The binder covers a largely aromatic surface of Blc, an outer membrane lipoprotein from Pandoraea. The site runs from a tryptophan-rich patch to a loop bearing neighboring phenylalanines, with polar and charged residues close by and the target's N-terminal segment alongside. All structures and binding effects described here are computed predictions, not experimental observations.

The target sequence is: MNKMTRWAGAVMVSFSVVAAVAWGQSGQESLTTRVRPVQKIDKARYVGTWYEIARYPNFFERKCVSDVTAQYAARPDGRIEVTNRCRKDDGTWVSDTGLARTDGQGTGTARFKVTFAPQWLHWIPWLWANYWVIVLDDDYQFAAVGEPSREYLWVLSRTPTMDDNALNQMRAQLRKQGYDTDKLVLTPQKASAPAVPPAGASDAGQRK

The starting design, a 72-residue minibinder, is: DEEKLEKVEKELKKLHKKYSKASSQFNKVLNDDGIDGKEKEKMLKKLEKKIYKLFEQMKTILQDNGLIPPDN

Here is the predicted structure of the unmutated complex.
Amino acid sequence: MNKMTRWAGAVMVSFSVVAAVAWGQSGQESLTTRVRPVQKIDKARYVGTWYEIARYPNFFERKCVSDVTAQYAARPDGRIEVTNRCRKDDGTWVSDTGLARTDGQGTGTARFKVTFAPQWLHWIPWLWANYWVIVLDDDYQFAAVGEPSREYLWVLSRTPTMDDNALNQMRAQLRKQGYDTDKLVLTPQKASAPAVPPAGASDAGQRK
Amino acid sequence: DEEKLEKVEKELKKLHKKYSKASSQFNKVLNDDGIDGKEKEKMLKKLEKKIYKLFEQMKTILQDNGLIPPDN
Repeated sequence: MNKMTRWAGAVMVSFSVVAAVAWGQSGQESLTTRVRPVQKIDKARYVGTWYEIARYPNFFERKCVSDVTAQYAARPDGRIEVTNRCRKDDGTWVSDTGLARTDGQGTGTARFKVTFAPQWLHWIPWLWANYWVIVLDDDYQFAAVGEPSREYLWVLSRTPTMDDNALNQMRAQLRKQGYDTDKLVLTPQKASAPAVPPAGASDAGQRK
Repeated sequence: DEEKLEKVEKELKKLHKKYSKASSQFNKVLNDDGIDGKEKEKMLKKLEKKIYKLFEQMKTILQDNGLIPPDN
């Protein structure tokens, strides 16, 4: 496996800040149209496996055709290990591992910074991307993740499917935050017989 | 040598900004239904090539300054 290919995939999530600055200078319509993270999140309840139900199409997931998942695991240092997996058009699985940390002050913030860069680059602050939990139900079954520029959006579920009523309610909440939900593309989840990689094997992955 | 590291960080920041802009433009083209399919594919391929070139430039700077190992 080529270390540089994995590094290239990991570097690309941090781009929303430039777009947000440009927008903030040009428009002052309503504070209610700003992207707002949920007020509080319990990290212990948020960790675990999430299935991607829908996304804005993006460069980082360009090779993912189905079965996109994110796994979050608490670390002893208080950070979160992120493992993204997906299936490519040739049927192979790819995965990538990154790190998330809280961004800002206060207990229970729903603002995170995420990087998939190699560990020796984690000291570089601009290699970390915004990850904001902007919709989350009380039972932690459905979530939406975005960032201030609205260039990226993911709809996540604890299960591989999300019924139409729940998804439509999610879309309505996202529209209130200024997202164009018509741009969301459904992510197929086809793992009726999941392909489990052999022990110790891993492929380069996508990130969220 | 703090001066050398500061120059390396400044150059990497410049390249990363270009990389970020190219990735954002890729997303804009990918999501623009108004672009003809053949033209869109050509633009996406050109942007992908630019993104990889910028990544290789950042990798080379890091390797040349001993911040990551050389290729195998």

The binder's first helix stretches from target Trp126 to the loop around Pro57 and Phe59. Its second helix runs back from target Arg62 toward Trp7 and Leu121, and ends in a short tail.

The first variant, H16R, is disfavored by the calculation. In the first helix, His16 rests against target Trp126, whereas the arginine variant cannot be placed reliably on the target. A ring probably suits the indole better than a long, flexible, charged side chain does. The starting design remains the template, the best design so far, on which each variant is built.

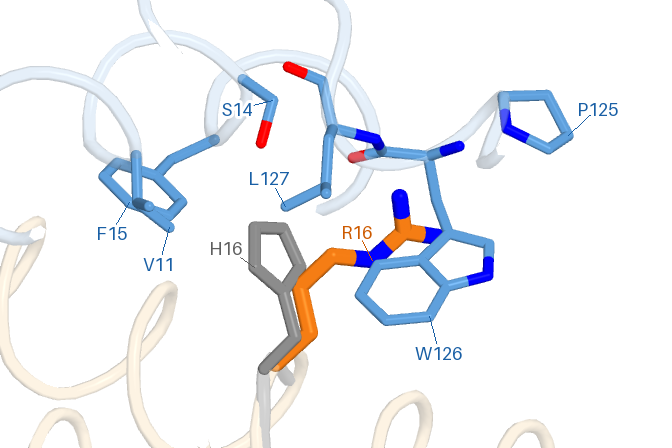
H16R is laid onto the template's pose near target Trp126 and Leu127, with the old side chain gray, the new one orange and target residues blue. Each close-up shows one of several predicted models, with close polar atoms joined by dashes; the description keeps to bonds found in a majority of the models.

N31D is also disfavored. Farther along the same helix, Asn31 lies against target Pro57 and hydrogen bonds to its backbone, but with aspartate the binding mode becomes uncertain. Proline's backbone offers only a carbonyl acceptor, so the likely problem is that a carboxylate has no hydrogen to donate.

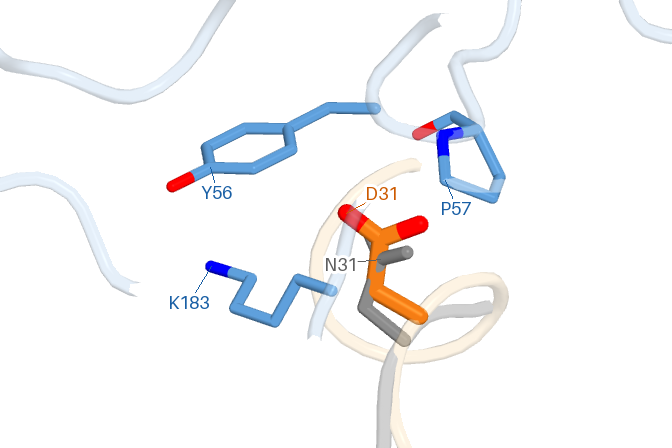
N31D is overlaid on the template's pose beside target Tyr56, Pro57 and Lys183.

The calculation disfavors E48I, in the second helix. Glu48 forms a salt bridge with target Arg62 and leans on Phe59. Isoleucine could supply nonpolar surface but cannot pair with the arginine, which may be why no dependable arrangement of the complex emerges.

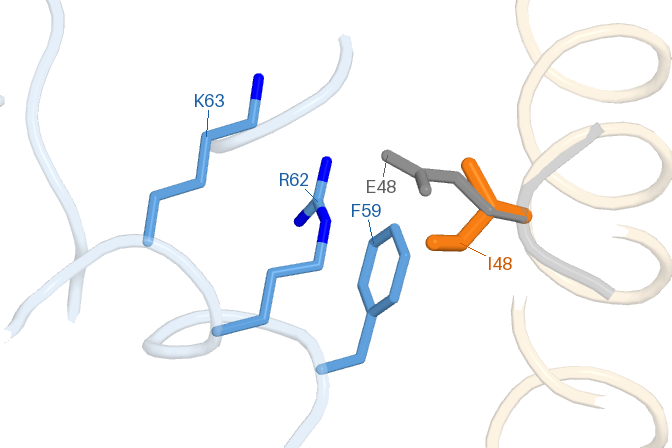
E48I is superimposed on the template's pose with target Phe59, Arg62 and Lys63.

Back in the first helix, S24A is disfavored as well. The Ser24 hydroxyl hydrogen bonds to target Glu151, and without it the binder's placement is unclear. This small polar contact appears to help position the starting design.

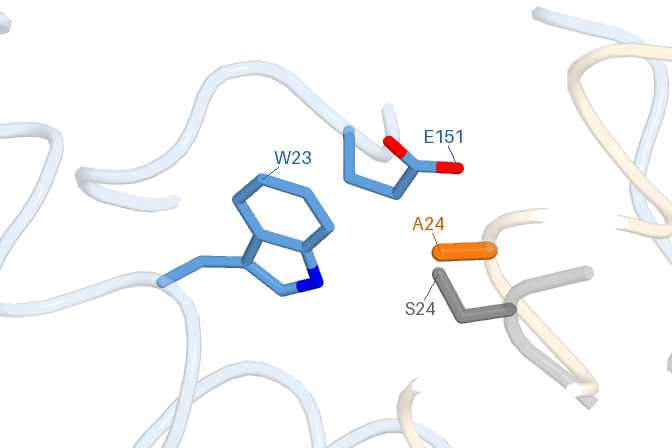
S24A is shown with target Trp23 and Glu151.

S23V is strongly favored by the calculation. Ser23, in the first helix, only grazes target Phe59 and Glu151, while valine packs against both Phe59 and Phe60. Its branched hydrocarbon plausibly covers ring surfaces that a small hydroxyl serves poorly. The binder shifts, and its Tyr19 gives up contact with target Phe15. This variant becomes the template.

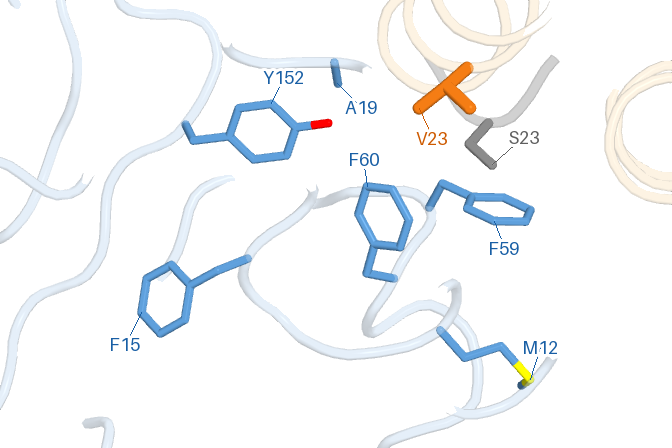
S23V is shown among target Phe59, Phe60 and Tyr152.

One turn along, N27V is strongly disfavored. Asn27 sits against target Asn58 and hydrogen bonds to Glu151, Tyr152 and the backbone of Phe59. Valine's side chain can make none of these bonds, and the variant has no well-defined position on the target. Adjacent turns of the helix seem to need quite different chemistry.

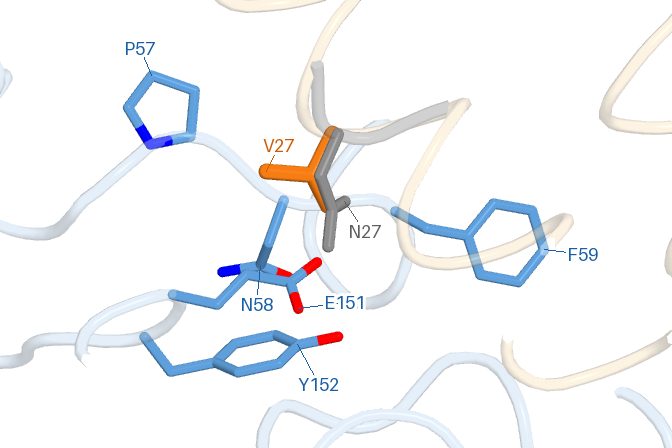
N27V is laid onto the template's pose beside target Asn58, Phe59, Glu151 and Tyr152.

The combination H16Y/S24A/N27L/F55Y is disfavored by a wide margin. In the template, His16 touches target Trp126, Ser24 now only brushes Glu151, Asn27 holds its hydrogen bonds, and Phe55, in the second helix, has no consistent partner. The variant's placement is too uncertain to assign new contacts. Losing the Asn27 amide is the natural suspect given N27V, although the blame cannot be divided among these changes.

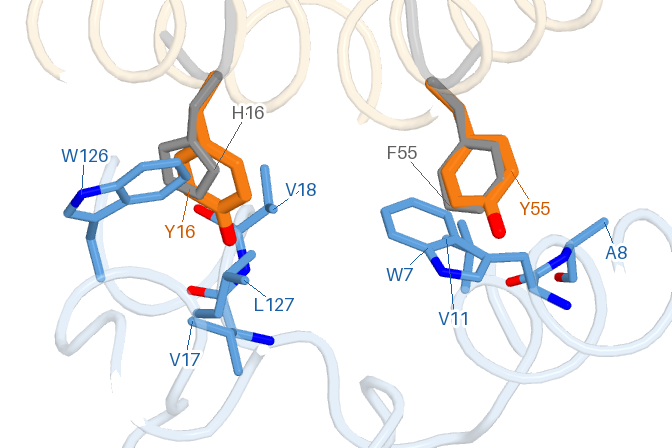
H16Y and F55Y are overlaid on the template's pose with target Trp7, Ala8, Trp126 and Leu127.

On its own, H16Y is favored and joins Val23 in the template. Where histidine meets only target Trp126, tyrosine also reaches Val18 and Leu127. The binder moves, bringing its Lys17 against target Trp23. The larger ring seems to extend the nonpolar contact in this setting, and it is unlikely to have caused the preceding loss by itself.

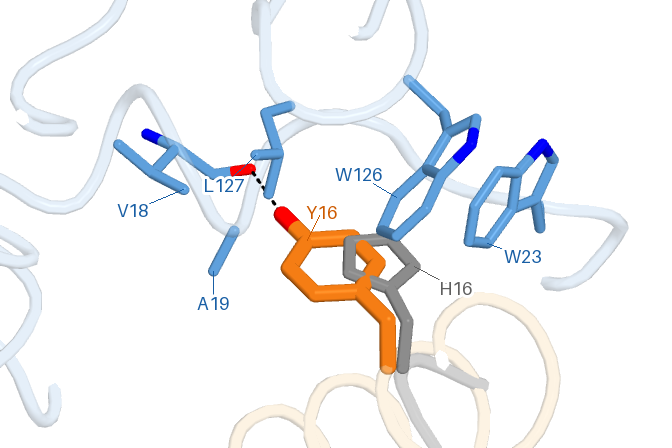
H16Y is shown with target Val18, Trp23, Trp126 and Leu127.

The calculation disfavors L12F/Y19T/E48D/F55W. In the first helix, Phe12 adds target Leu127 to leucine's contact with Trp126, while Thr19 loses tyrosine's faint touch on Ala10 and Phe60. Asp48 keeps the salt bridge to target Arg62. Phe55 lies on target Trp7, Ala8 and Ala10 in this template, but tryptophan goes to Phe15 and Phe59 instead. As the binder shifts, its Lys17 leaves target Trp23 and its Tyr52 loses a hydrogen bond to Arg62. The rearrangement may cost more than the larger rings gain, though no single change is isolated.

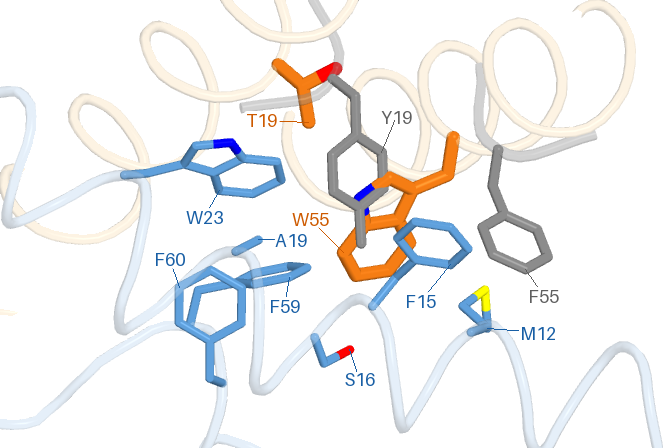
F55W and Y19T are shown near target Phe15, Phe59 and Phe60.

L30V is about neutral, so leucine stays. Late in the first helix, Leu30 covers target Pro57 and Asn58, whereas the shorter valine reaches only Pro57. The contact between binder Lys17 and target Trp23 also disappears, suggesting that neither lost contact carries much weight.

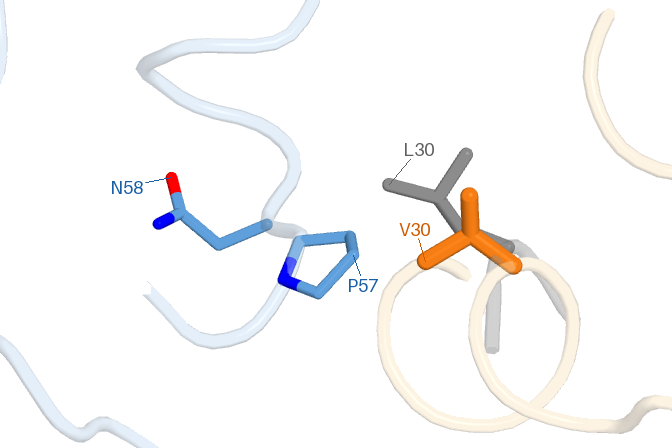
L30V is shown beside target Pro57 and Asn58.

E9M/Y16H/Y52D/F55Y is favored by the calculation, and all four changes enter the template. Early in the first helix, Glu9 scarcely reaches target Trp126, but methionine settles against Trp123, Ile124 and Trp126, a sensible home for a flexible nonpolar chain. His16 keeps target Trp126 while releasing Val18 and Leu127. In the second helix, Asp52 drops tyrosine's hydrogen bond to target Arg62, and Tyr55 trades phenylalanine's packing for a hydrogen bond to the Trp7 backbone. The binder also repositions, and the gain belongs to the set as a whole.

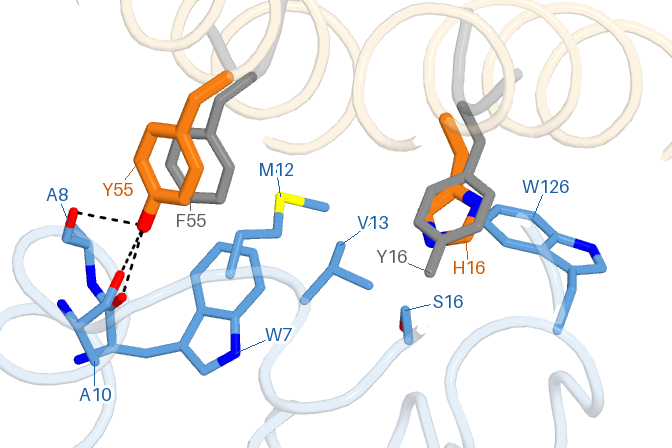
Y16H and F55Y are shown with target Trp7, Ala8, Ala10 and Trp126.

Repeating H16Y on this template makes essentially no difference, and histidine is kept. Tyrosine again adds target Leu127 to the Trp126 contact, but this time it misses Val18. Its advantage apparently depends on the surrounding sequence and on how the binder sits.

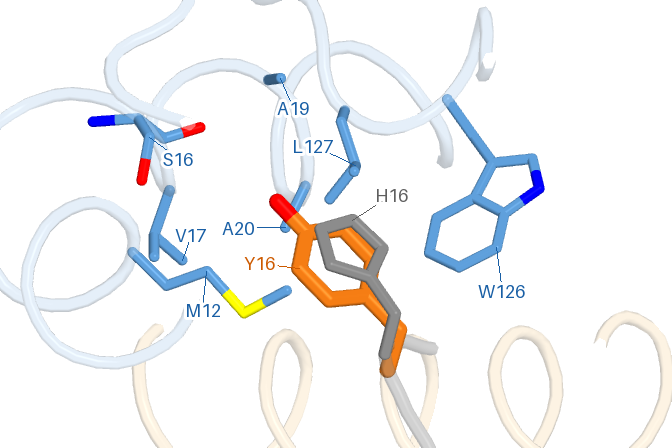
H16Y is shown near target Val17, Trp126 and Leu127.

The calculation neither favors nor disfavors K59L. Lys59, in the second helix, lies on target Ala8, while leucine only skims Val11 and Phe15. An accompanying shift brings binder Tyr55 onto target Phe15, so one modest contact may simply replace another. The template retains lysine.

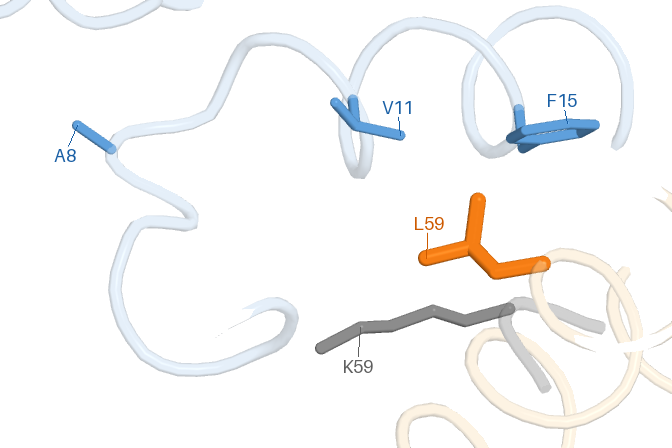
K59L is shown with target Ala8, Val11 and Phe15.

Y55F comes out level with the template and is not adopted. Removing the hydroxyl ends the hydrogen bond to the backbone of target Trp7 and leaves the ring without a stable partner. The binder moves, and Ile68 in its tail also parts from Trp7. Since undoing either Y16H or F55Y has little effect, the earlier four-change gain more likely comes from E9M, Y52D or both. Methionine's new packing is an attractive explanation, but it is never tested alone.

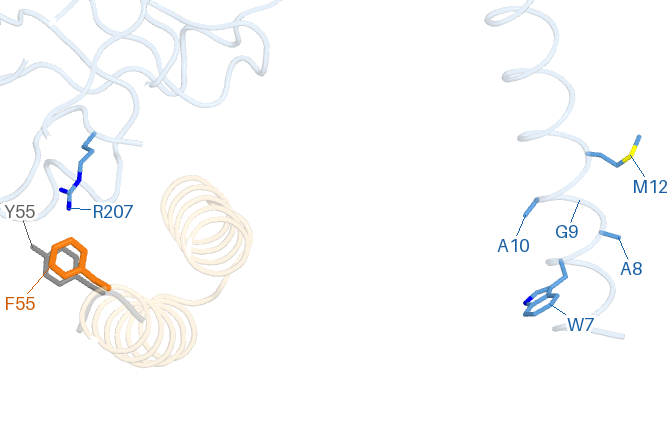
Y55F is shown alongside target Trp7, Ala8 and Ala10.

M9Y/Y19F/V23Y/N72Y is disfavored by the calculation. Tyr9 keeps only target Trp123 from methionine's partners, and Phe19 loses tyrosine's marginal contact with Phe59 and Phe60. Tyr23 retains those rings and adds target Val18, while Tyr72 brings the previously unengaged C-terminus onto Pro118 and Trp120. The binder shifts, and its Lys13 comes off target Trp126. Poorer coverage of that tryptophan could outweigh the additions, but the bulk at position 23 may also contribute.

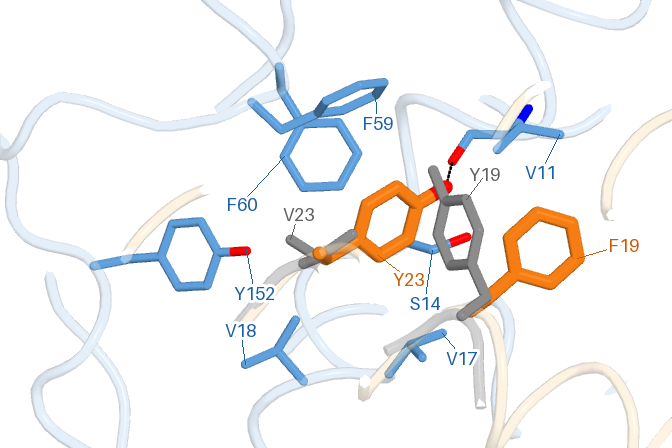
V23Y and Y19F are shown among target Val18, Phe59, Phe60 and Tyr152.

K13R leaves the prediction about where it was, and the template is unchanged. Both lysine and arginine lie against target Trp126 from the first helix, consistent with either long, positively charged side chain suiting the indole.

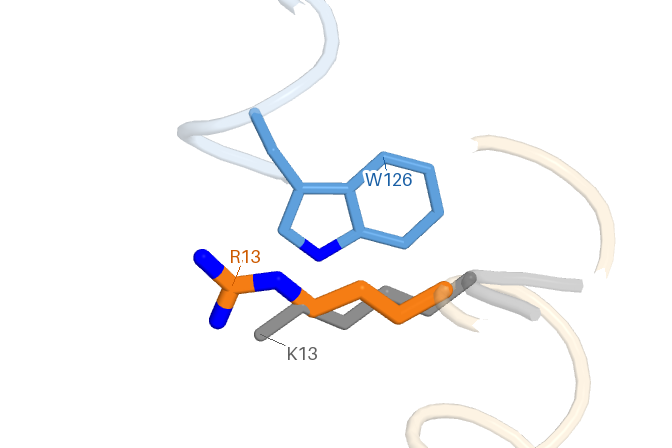
K13R is shown next to target Trp126.

The best design overall carries E9M/S23V/Y52D/F55Y relative to the start. It is strongly favored over the starting design by the calculation, and its interface is predicted with confidence.

Its sequence is: DEEKLEKVMKELKKLHKKYSKAVSQFNKVLNDDGIDGKEKEKMLKKLEKKIDKLYEQMKTILQDNGLIPPDN

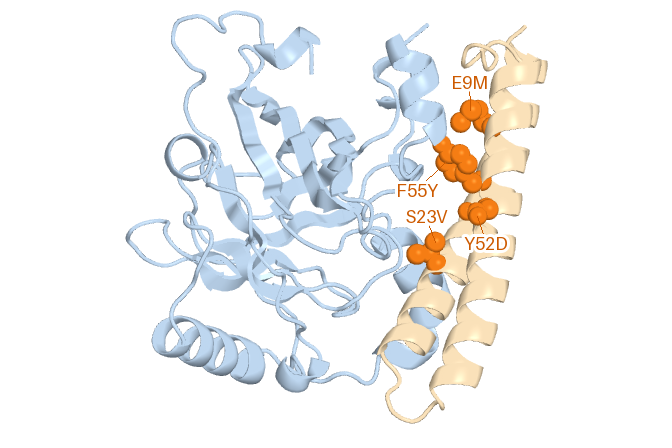
The whole final complex is shown with the target pale blue, the binder pale orange and the side chains that differ from the start as orange spheres.

Against this target, the predictions favor a first helix that combines nonpolar packing with specific hydrogen bonds. The clearest preferences are for a compact hydrophobic residue at binder position 23, against target Phe59 and Phe60, and asparagine at 27, bonding to Glu151, Tyr152 and the Phe59 backbone. As tested in the starting design, they also favor serine at 24 for target Glu151, an amide at 31 for the Pro57 backbone, and an acidic residue at 48 in the second helix for Arg62.

Around target Trp126, the favored arrangement has histidine or tyrosine at binder position 16, lysine or arginine at 13, and probably methionine at 9. Binder positions 30, 55 and 59 tolerate the modest single changes tried. The calculations argue against replacing the polar anchors with hydrocarbon, placing arginine at 16 or aspartate at 31, and adding several large aromatics at once, which can create new contacts while still weakening predicted binding.